Substitutions in a helical minibinder against a Listeriaceae DUF4352 protein

The binder covered a patch of strands and loops on a DUF4352 domain-containing protein from Listeriaceae, where small residues and exposed backbone lay beside acidic side chains. It had 87 residues in two helices, the first of which made most of the starting contacts. All structures and binding effects described here were computed, and none was measured.

Target sequence: MIKKIAIFGLTILTATTLVACGNPDTSTDKTPKTEETAKDKVSTTKTVDNIDMKIANLKLTESGDGKKDILQVEMNIQNNSNTPFAIGGGDFKLKTAKDKTVKVDPQASNFGDEIAAGKTLTGKAYFNLPKGTEKATLVYQPKDKAEAEWEITIPEKE

Starting binder sequence: NDESLEDQYYRLYNYLKNRIQNLNRLIQIMKQQMQQQKKKGKGKSPKKTKKLQQQIQQLEQQLRRIKKQLEQARERYQKAKKKKKSS

In silico complex, binder last:
């Protein structure tokens, strides 16, 4: 028998840095009124020095040994400045109840790249959470200062 | 925010370095899985073995691209560091 749950089939994701540059074909996505009603805090765009950041998706799965949950945070990050901008999953952390801090899993396929001026990056970061975690705050903090925060509700496990 | 170019390239270098380490580990695991399939299945599931081989090749291409980016980030970091010392 075998347990071949290779991490393999999963999430070989995309280090593709190239999300269409704000091309006009994104016309399907001028929905300012859509998902901002019930979950404004998750879909709210935060701006830091001409960099727009938004949580695009949250997905919760169980770890391979079943002892933890893995939160995948997918970010859309648009560089509206005229210079390249470096950003990666390690710049983010989660604060859970009681102000506990959870960093990205350093062995996961966290994103990290340079976004050219005017371009958008879609990237995923992975956090190991205790089971039963219901809420957290995603914090963007590349150095000593938290630059943006999102309050999130941990989704149902897939 | 007034982050220096040195700080930005240092962060970029570290992101790329971490991605390389993780990608190398993943490729090693997949190669080990491919070897196990060849030993056990001797012609059993050639489709699964070929798929795994193709995925390894794609990851190795990605690894080469990221290694190039790392080298460029390292050079830019060193240039920014030297320029900061001279001022």
């Amino acid at each position: 028998m075998i347990k071949k749950i290779a991490i393999f089939g999963l999430t070989i994701l995309t280090a593709t840095t190239l999300v269409a540059c704000g091309n006009p074909d994104t016309s399907t996505d001028k929905t300012p009124k859509t998902e901002e009603t019930a979950k404004d805090k998750v879909s709210t765009t935060k701006t830091v020095d001409n960099i727009d950041m938004k949580i695009a998706n949250l997905k919760l799965t169980e770890s391979g040994d079943g002892k933890k949950d893995i939160l995948q945070v997918e970010m859309n990050i648009q560089n509206n400045s005229n210079t390249p901008f470096a950003i990666g999953g390690g710049d983010f952390k989660l604060k859970t109840a009681k102000d506990k801090t959870v960093k990205v899993d350093p062995q996961a396929s966290n994103f990290g790249d340079e976004i050219a001026a005017g371009k958008t990056l879609t990237g995923k970061a992975y956090f190991n959470l205790p089971k039963g975690t219901e809420k957290a705050t995603l914090v963007y903090q590349p150095k000593d200062k938290a630059e943006a925060e999102w309050e999130i509700t941990i989704p149902e496990k897939e | 925010n007034d982050e220096s170019l040195e700080d930005q390239y240092y962060r970029l270098y570290n992101y790329l370095k971490n991605r390389i380490q993780n990608l190398n580990r993943l490729i090693q695991i997949m190669k080990q899985q491919m070897q196990q399939q060849k030993k056990k299945g001797k012609g059993k599931s050639p489709k699964k073995t070929k798929k795994l081989q193709q995925q390894i090749q794609q990851l190795e291409q990605q690894l080469r691209r990221i290694k190039k980016q790392l080298e460029q980030a390292r050079e830019r970091y060193q240039k920014a560091k030297k320029k900061k010392k001279s001022s």

Each step was made on the incumbent, the best design up to that point, and compared with it.

Step 1 made Q69K in the second helix, where Gln69 only grazed the target's Asp113. With this substitution in the binder, predicted affinity rose. The pose shifted and Lys69 formed a salt bridge with Asp113, so the gain probably came from giving that carboxylate a charged partner. Q69K was carried forward.

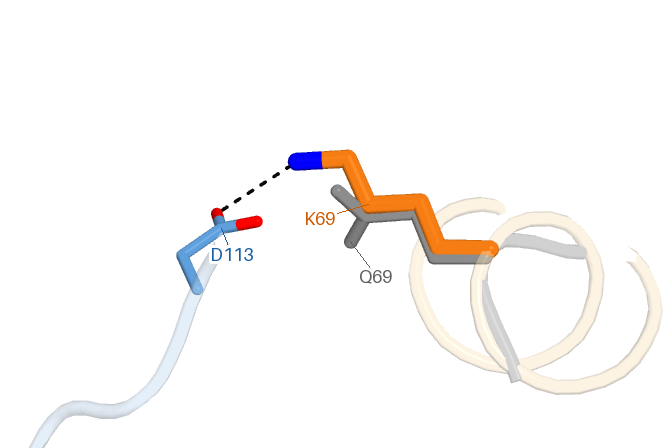
Q69K beside the target's Asp113, with the old side chain in gray, the new one in orange and target residues in blue. Each close-up shows one of several predicted models, with close polar atoms joined by dashes; some don't hold up in repeat predictions, and the text doesn't count them.

Step 2 combined L16E and K48I. Leu16, in the first helix, brushed the target's Gly112, while Lys48, in the second, had no lasting contact. Carrying both, the binder was severely impaired in predicted binding, and the pair was dropped. It took a different pose, with neither new residue holding the target. An acid near the target's Asp113 and Glu114 may have been repelled, but neither substitution was tested alone.

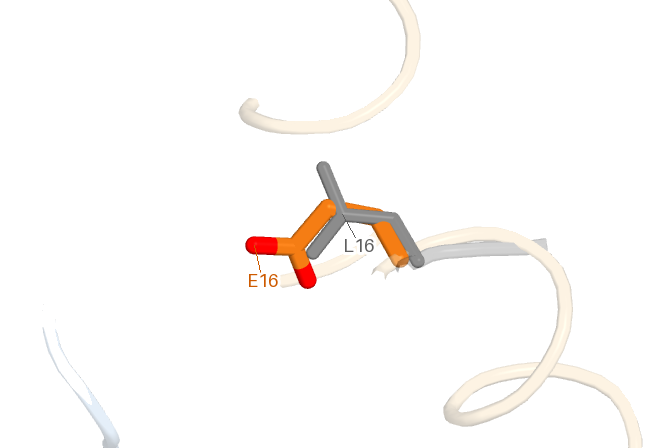
The site of L16E, with no target residue near enough to draw.

Step 3 made Q8H in the first helix, where Gln8 lightly touched the target's Pro84, Phe85 and Ala86. According to the structural model, this increased binding. His8 packed against all three and against Glu114, to which it also hydrogen-bonded. In the shifted pose, the binder's Arg11 and Tyr15 gained packing on Ala86, although its Arg76 lost a salt bridge to Glu114. A flat, polar ring likely suited a site offering both nonpolar surface and a carboxylate. Q8H joined the incumbent.

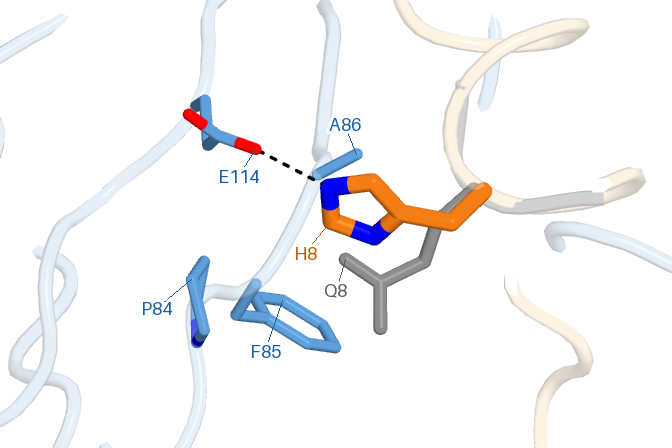
Q8H with the target's Pro84, Phe85, Ala86 and Glu114.

Step 4 paired Y15S with Q36Y, both in the first helix. Tyr15 lay across the target's Ala86, Ile87, Gly88, Asp91 and Gly112 and hydrogen-bonded to Asp91, whereas Gln36 had no persistent contact. In the prediction, the pair appeared to impair binding greatly, and it was discarded. The pose moved, Ser15 retained only Gly112, and Tyr36 met the target's Lys3. Serine was probably too small to cover this central patch, though Q36Y may have contributed.

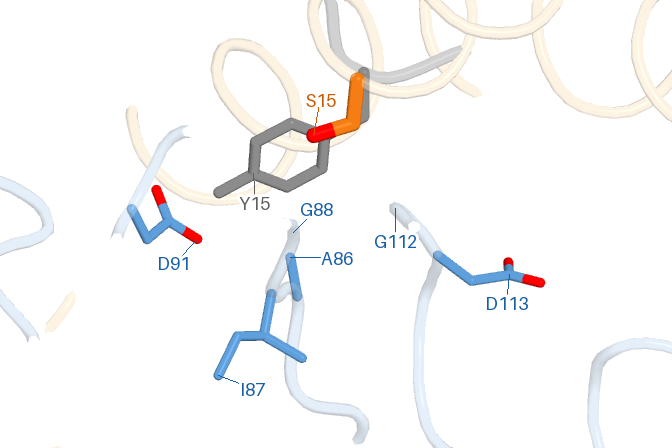
Y15S with the target's Ala86, Ile87, Gly88, Asp91, Gly112 and Asp113.

Step 5 made Q54A at a second-helix position that had no steady hold on the target. Predicted affinity held about level, and the incumbent stayed. Despite a shift in pose, Ala54 also made no lasting contact, suggesting that this side chain mattered little to the interface.

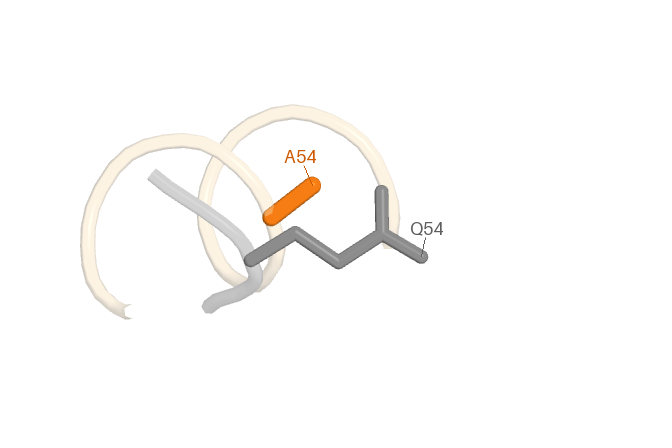
The site of Q54A, with no target residue in drawing range.

Step 6 made Q55R next door, where Gln55 likewise had no regular partner on the target. The binder was essentially unchanged in modelled binding, and the substitution was not kept. The pose shifted, but Arg55 found no partner either. Added positive charge seemed of little use without an acid to pair with.

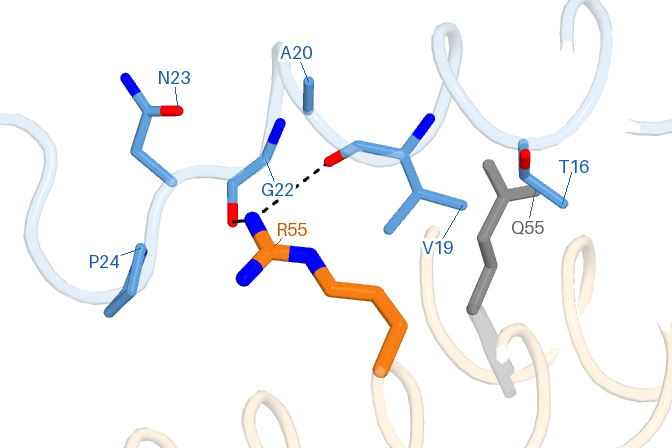
Q55R with the target's Thr16, Val19, Ala20, Gly22, Asn23 and Pro24.

Step 7 made L26E in the first helix, where Leu26 rested on Leu13 in the target's hydrophobic N-terminal segment. According to the model, this left binding about the same, so the incumbent stood. Glu26 gave up that packing and just reached the target's Ser109. The leucine contact was apparently dispensable in this pose.

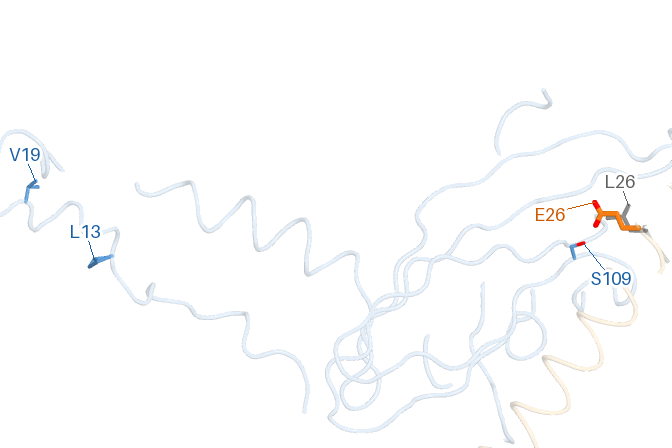
L26E with the target's Leu13, Val19 and Ser109.

Step 8 made L12R in the first helix, where Leu12 packed against the target's Asp113 and Glu114. The substitution appeared to weaken predicted binding drastically and was rejected. The model could not place the variant with confidence, so no new contacts could be read. Arginine might seem a natural partner for two acids, but the site may have needed leucine's compact, nonpolar shape.

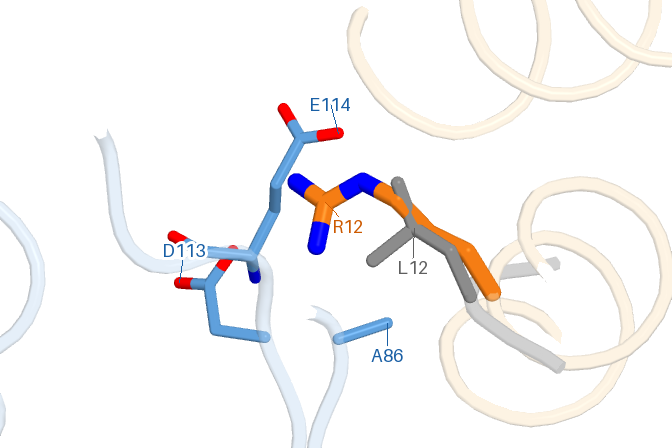
L12R laid onto the earlier pose, with the target's Ala86, Asp113 and Glu114.

Step 9 made L59Y in the second helix, where Leu59 had no stable contact with the target. With tyrosine there, predicted affinity stayed much as it was, and the substitution was left behind. Tyr59 only skimmed the target's Thr16, probably burying too little surface to matter.

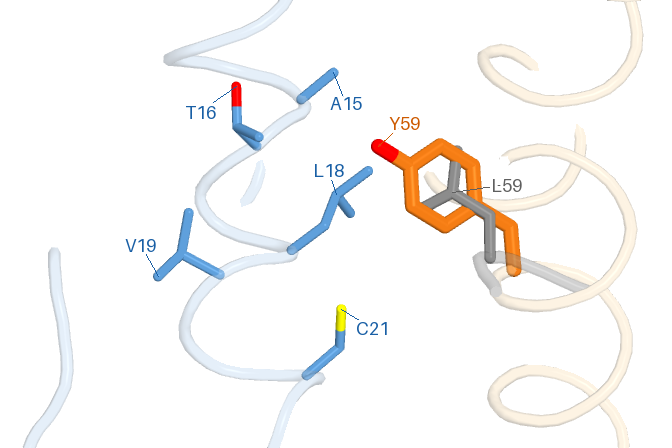
L59Y with the target's Ala15, Thr16, Leu18, Val19 and Cys21.

Step 10 combined D7L in the first helix with Q62F in the second. Asp7, initially salt-bridged to the target's Lys143, by then barely reached it, and Gln62 brushed the target's Leu18. Carrying the pair, the binder was impaired in computed binding, and the incumbent remained. Leu7 still grazed Lys143 and Phe62 packed on the target's Leu13, but the pose shifted and the binder's Arg11 lost its packing on Ala86. That loss, or removing an acid near a lysine, may have outweighed the new contact. The two substitutions could not be separated.

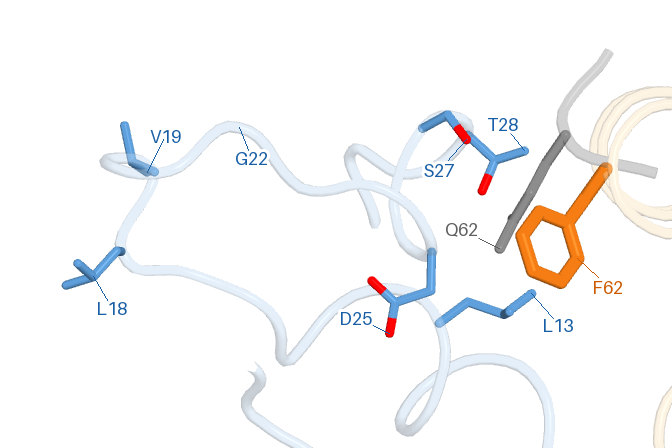
Q62F with nearby target residues including Leu13, Leu18 and Val19.

Step 11 paired R19S with Q33V, both in the first helix. Arg19 packed on the target's Gly112, hydrogen-bonded to its backbone and formed a salt bridge with Asp113, while Gln33 hardly touched the target's Ile5. According to the model, the pair sharply decreased binding, and it was dropped. Ser19 made only glancing contact with the target's Asn110 and Gly112, as did Val33 with Ile2. Losing arginine's reach and hydrogen bonds was the likelier cause, though it was not isolated.

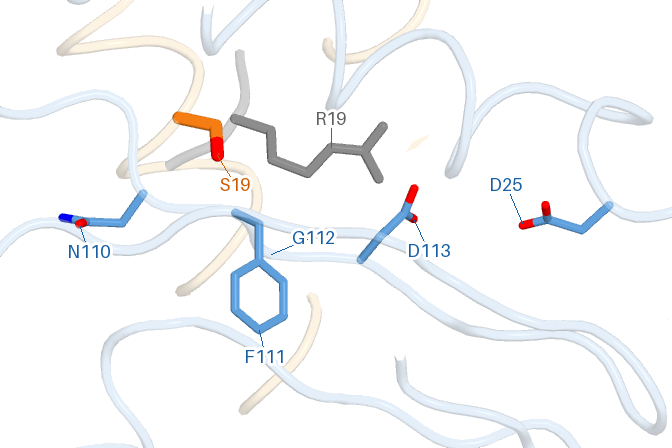
R19S with the target's Asp25, Asn110, Phe111, Gly112 and Asp113.

Step 12 made Q62E, replacing the glutamine that brushed the target's Leu18. It appeared to have no real effect on predicted binding and was not adopted. Glu62 grazed the target's Thr17 instead, and the binder's Ile29 gained packing on the target's Ile5. These peripheral contacts seemed to count for little.

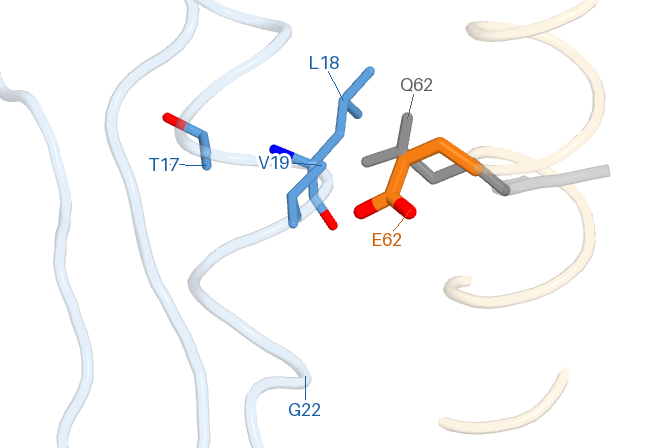
Q62E with the target's Thr17, Leu18, Val19 and Gly22.

Step 13 combined Y15I and N18F in the first helix. Tyr15 still covered the target's Ala86, Ile87, Gly88, Asp91 and Gly112, with its hydrogen bond to Asp91, while Asn18 by then had no steady contact. With both substitutions in the binder, predicted affinity rose, and both were carried forward. Ile15 kept the packing on Ala86, Ile87 and Gly112, and Phe18 settled on the target's Gly90 and Val104.

As the pose shifted, the binder's Arg19 exchanged its Asp113 salt bridge for packing on Phe111 and a hydrogen bond to the backbone of Asn110. Its Asn22 gained packing on Pro106, while His8 lost packing on Glu114 and Arg11 on Ala86. Isoleucine plausibly preserved nonpolar cover that serine could not, and phenylalanine extended it, but neither could be credited alone.

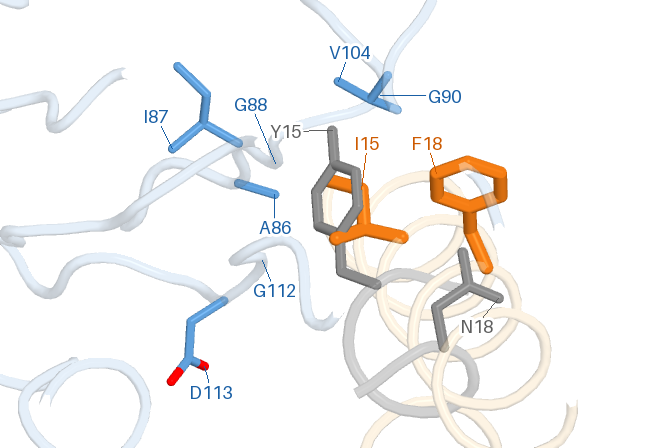
Y15I and N18F with the target's Ala86, Ile87, Gly88, Gly90, Val104, Gly112 and Asp113.

Step 14 made L26E on this incumbent, in which Leu26 lightly touched the target's Leu10, Gln107 and Ser109. The binder was impaired in predicted binding, and leucine was retained. Glu26 hydrogen-bonded to Ser109 and the binder's His8 regained packing on Glu114. However, the pose shifted, the binder's Leu12 lost its packing on Asp113, and Arg19 lost Asn110 and Phe111. Since the same substitution was neutral in step 7, its cost here probably came from disturbing the newer arrangement around Arg19.

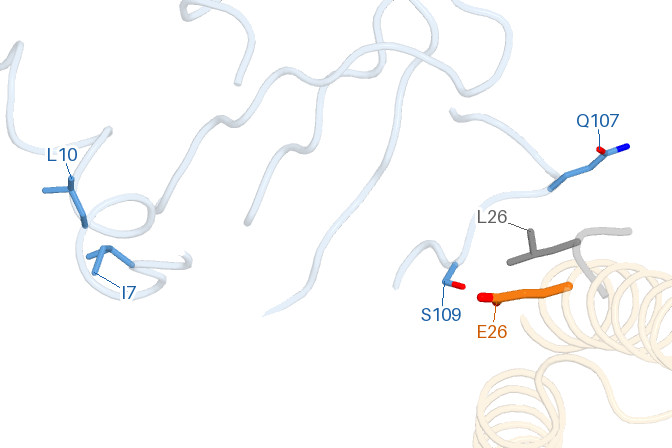
L26E with the target's Ile7, Leu10, Gln107 and Ser109.

Step 15 made Q55R on the same incumbent, where Gln55 now packed on the target's Thr11. According to the model, binding was largely unaffected, and the incumbent stayed. Arg55 lay against the target's Leu13 instead, apparently trading one minor contact for another.

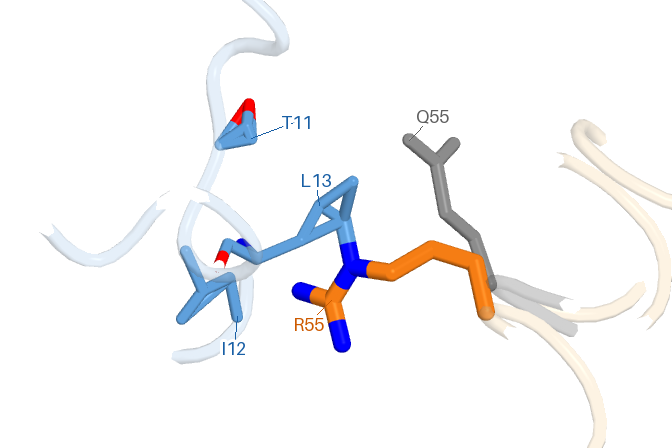
Q55R with the target's Thr11, Ile12 and Leu13.

The best design overall came from step 13 and carried Q8H, Y15I, N18F and Q69K. Its predicted binding was far better than that of the start, and its interface was modelled with confidence.

Final binder sequence: NDESLEDHYYRLYNILKFRIQNLNRLIQIMKQQMQQQKKKGKGKSPKKTKKLQQQIQQLEQQLRRIKKKLEQARERYQKAKKKKKSS

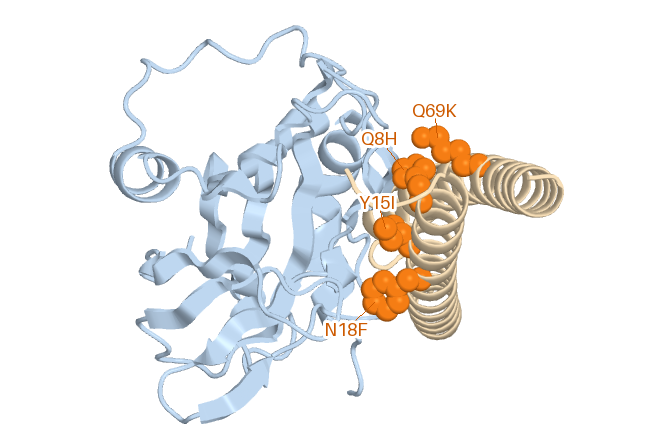
The final complex, with the target in pale blue, the binder in pale orange and the side chains that differ from the start as orange spheres.

The predictions favored an interface carried by the binder's first helix. They preferred a polar ring at position 8, against the target's Pro84 to Ala86 and Glu114, and leucine at 12, against Asp113 and Glu114. Sizeable nonpolar side chains did well together at 15, over Ala86, Ile87 and Gly112, and at 18, over Gly90 and Val104. Position 19 seemed to need a long hydrogen-bond donor for the backbone of Asn110 and Gly112. From the second helix, a positive charge at 69 suited Asp113. The final model also paired the binder's Arg11 with Asp91 and Arg76 with Glu114, though neither was varied.

The predictions argued against arginine at binder position 12 and, in the final arrangement, glutamate at 26. Serine at 15 or 19, glutamate at 16 and the D7L and Q62F combination also fared poorly, with the caveat that these were tested only in pairs. Single substitutions at 54, 55, 59 and 62, which touched at most the target's N-terminal segment, offered no predicted gain.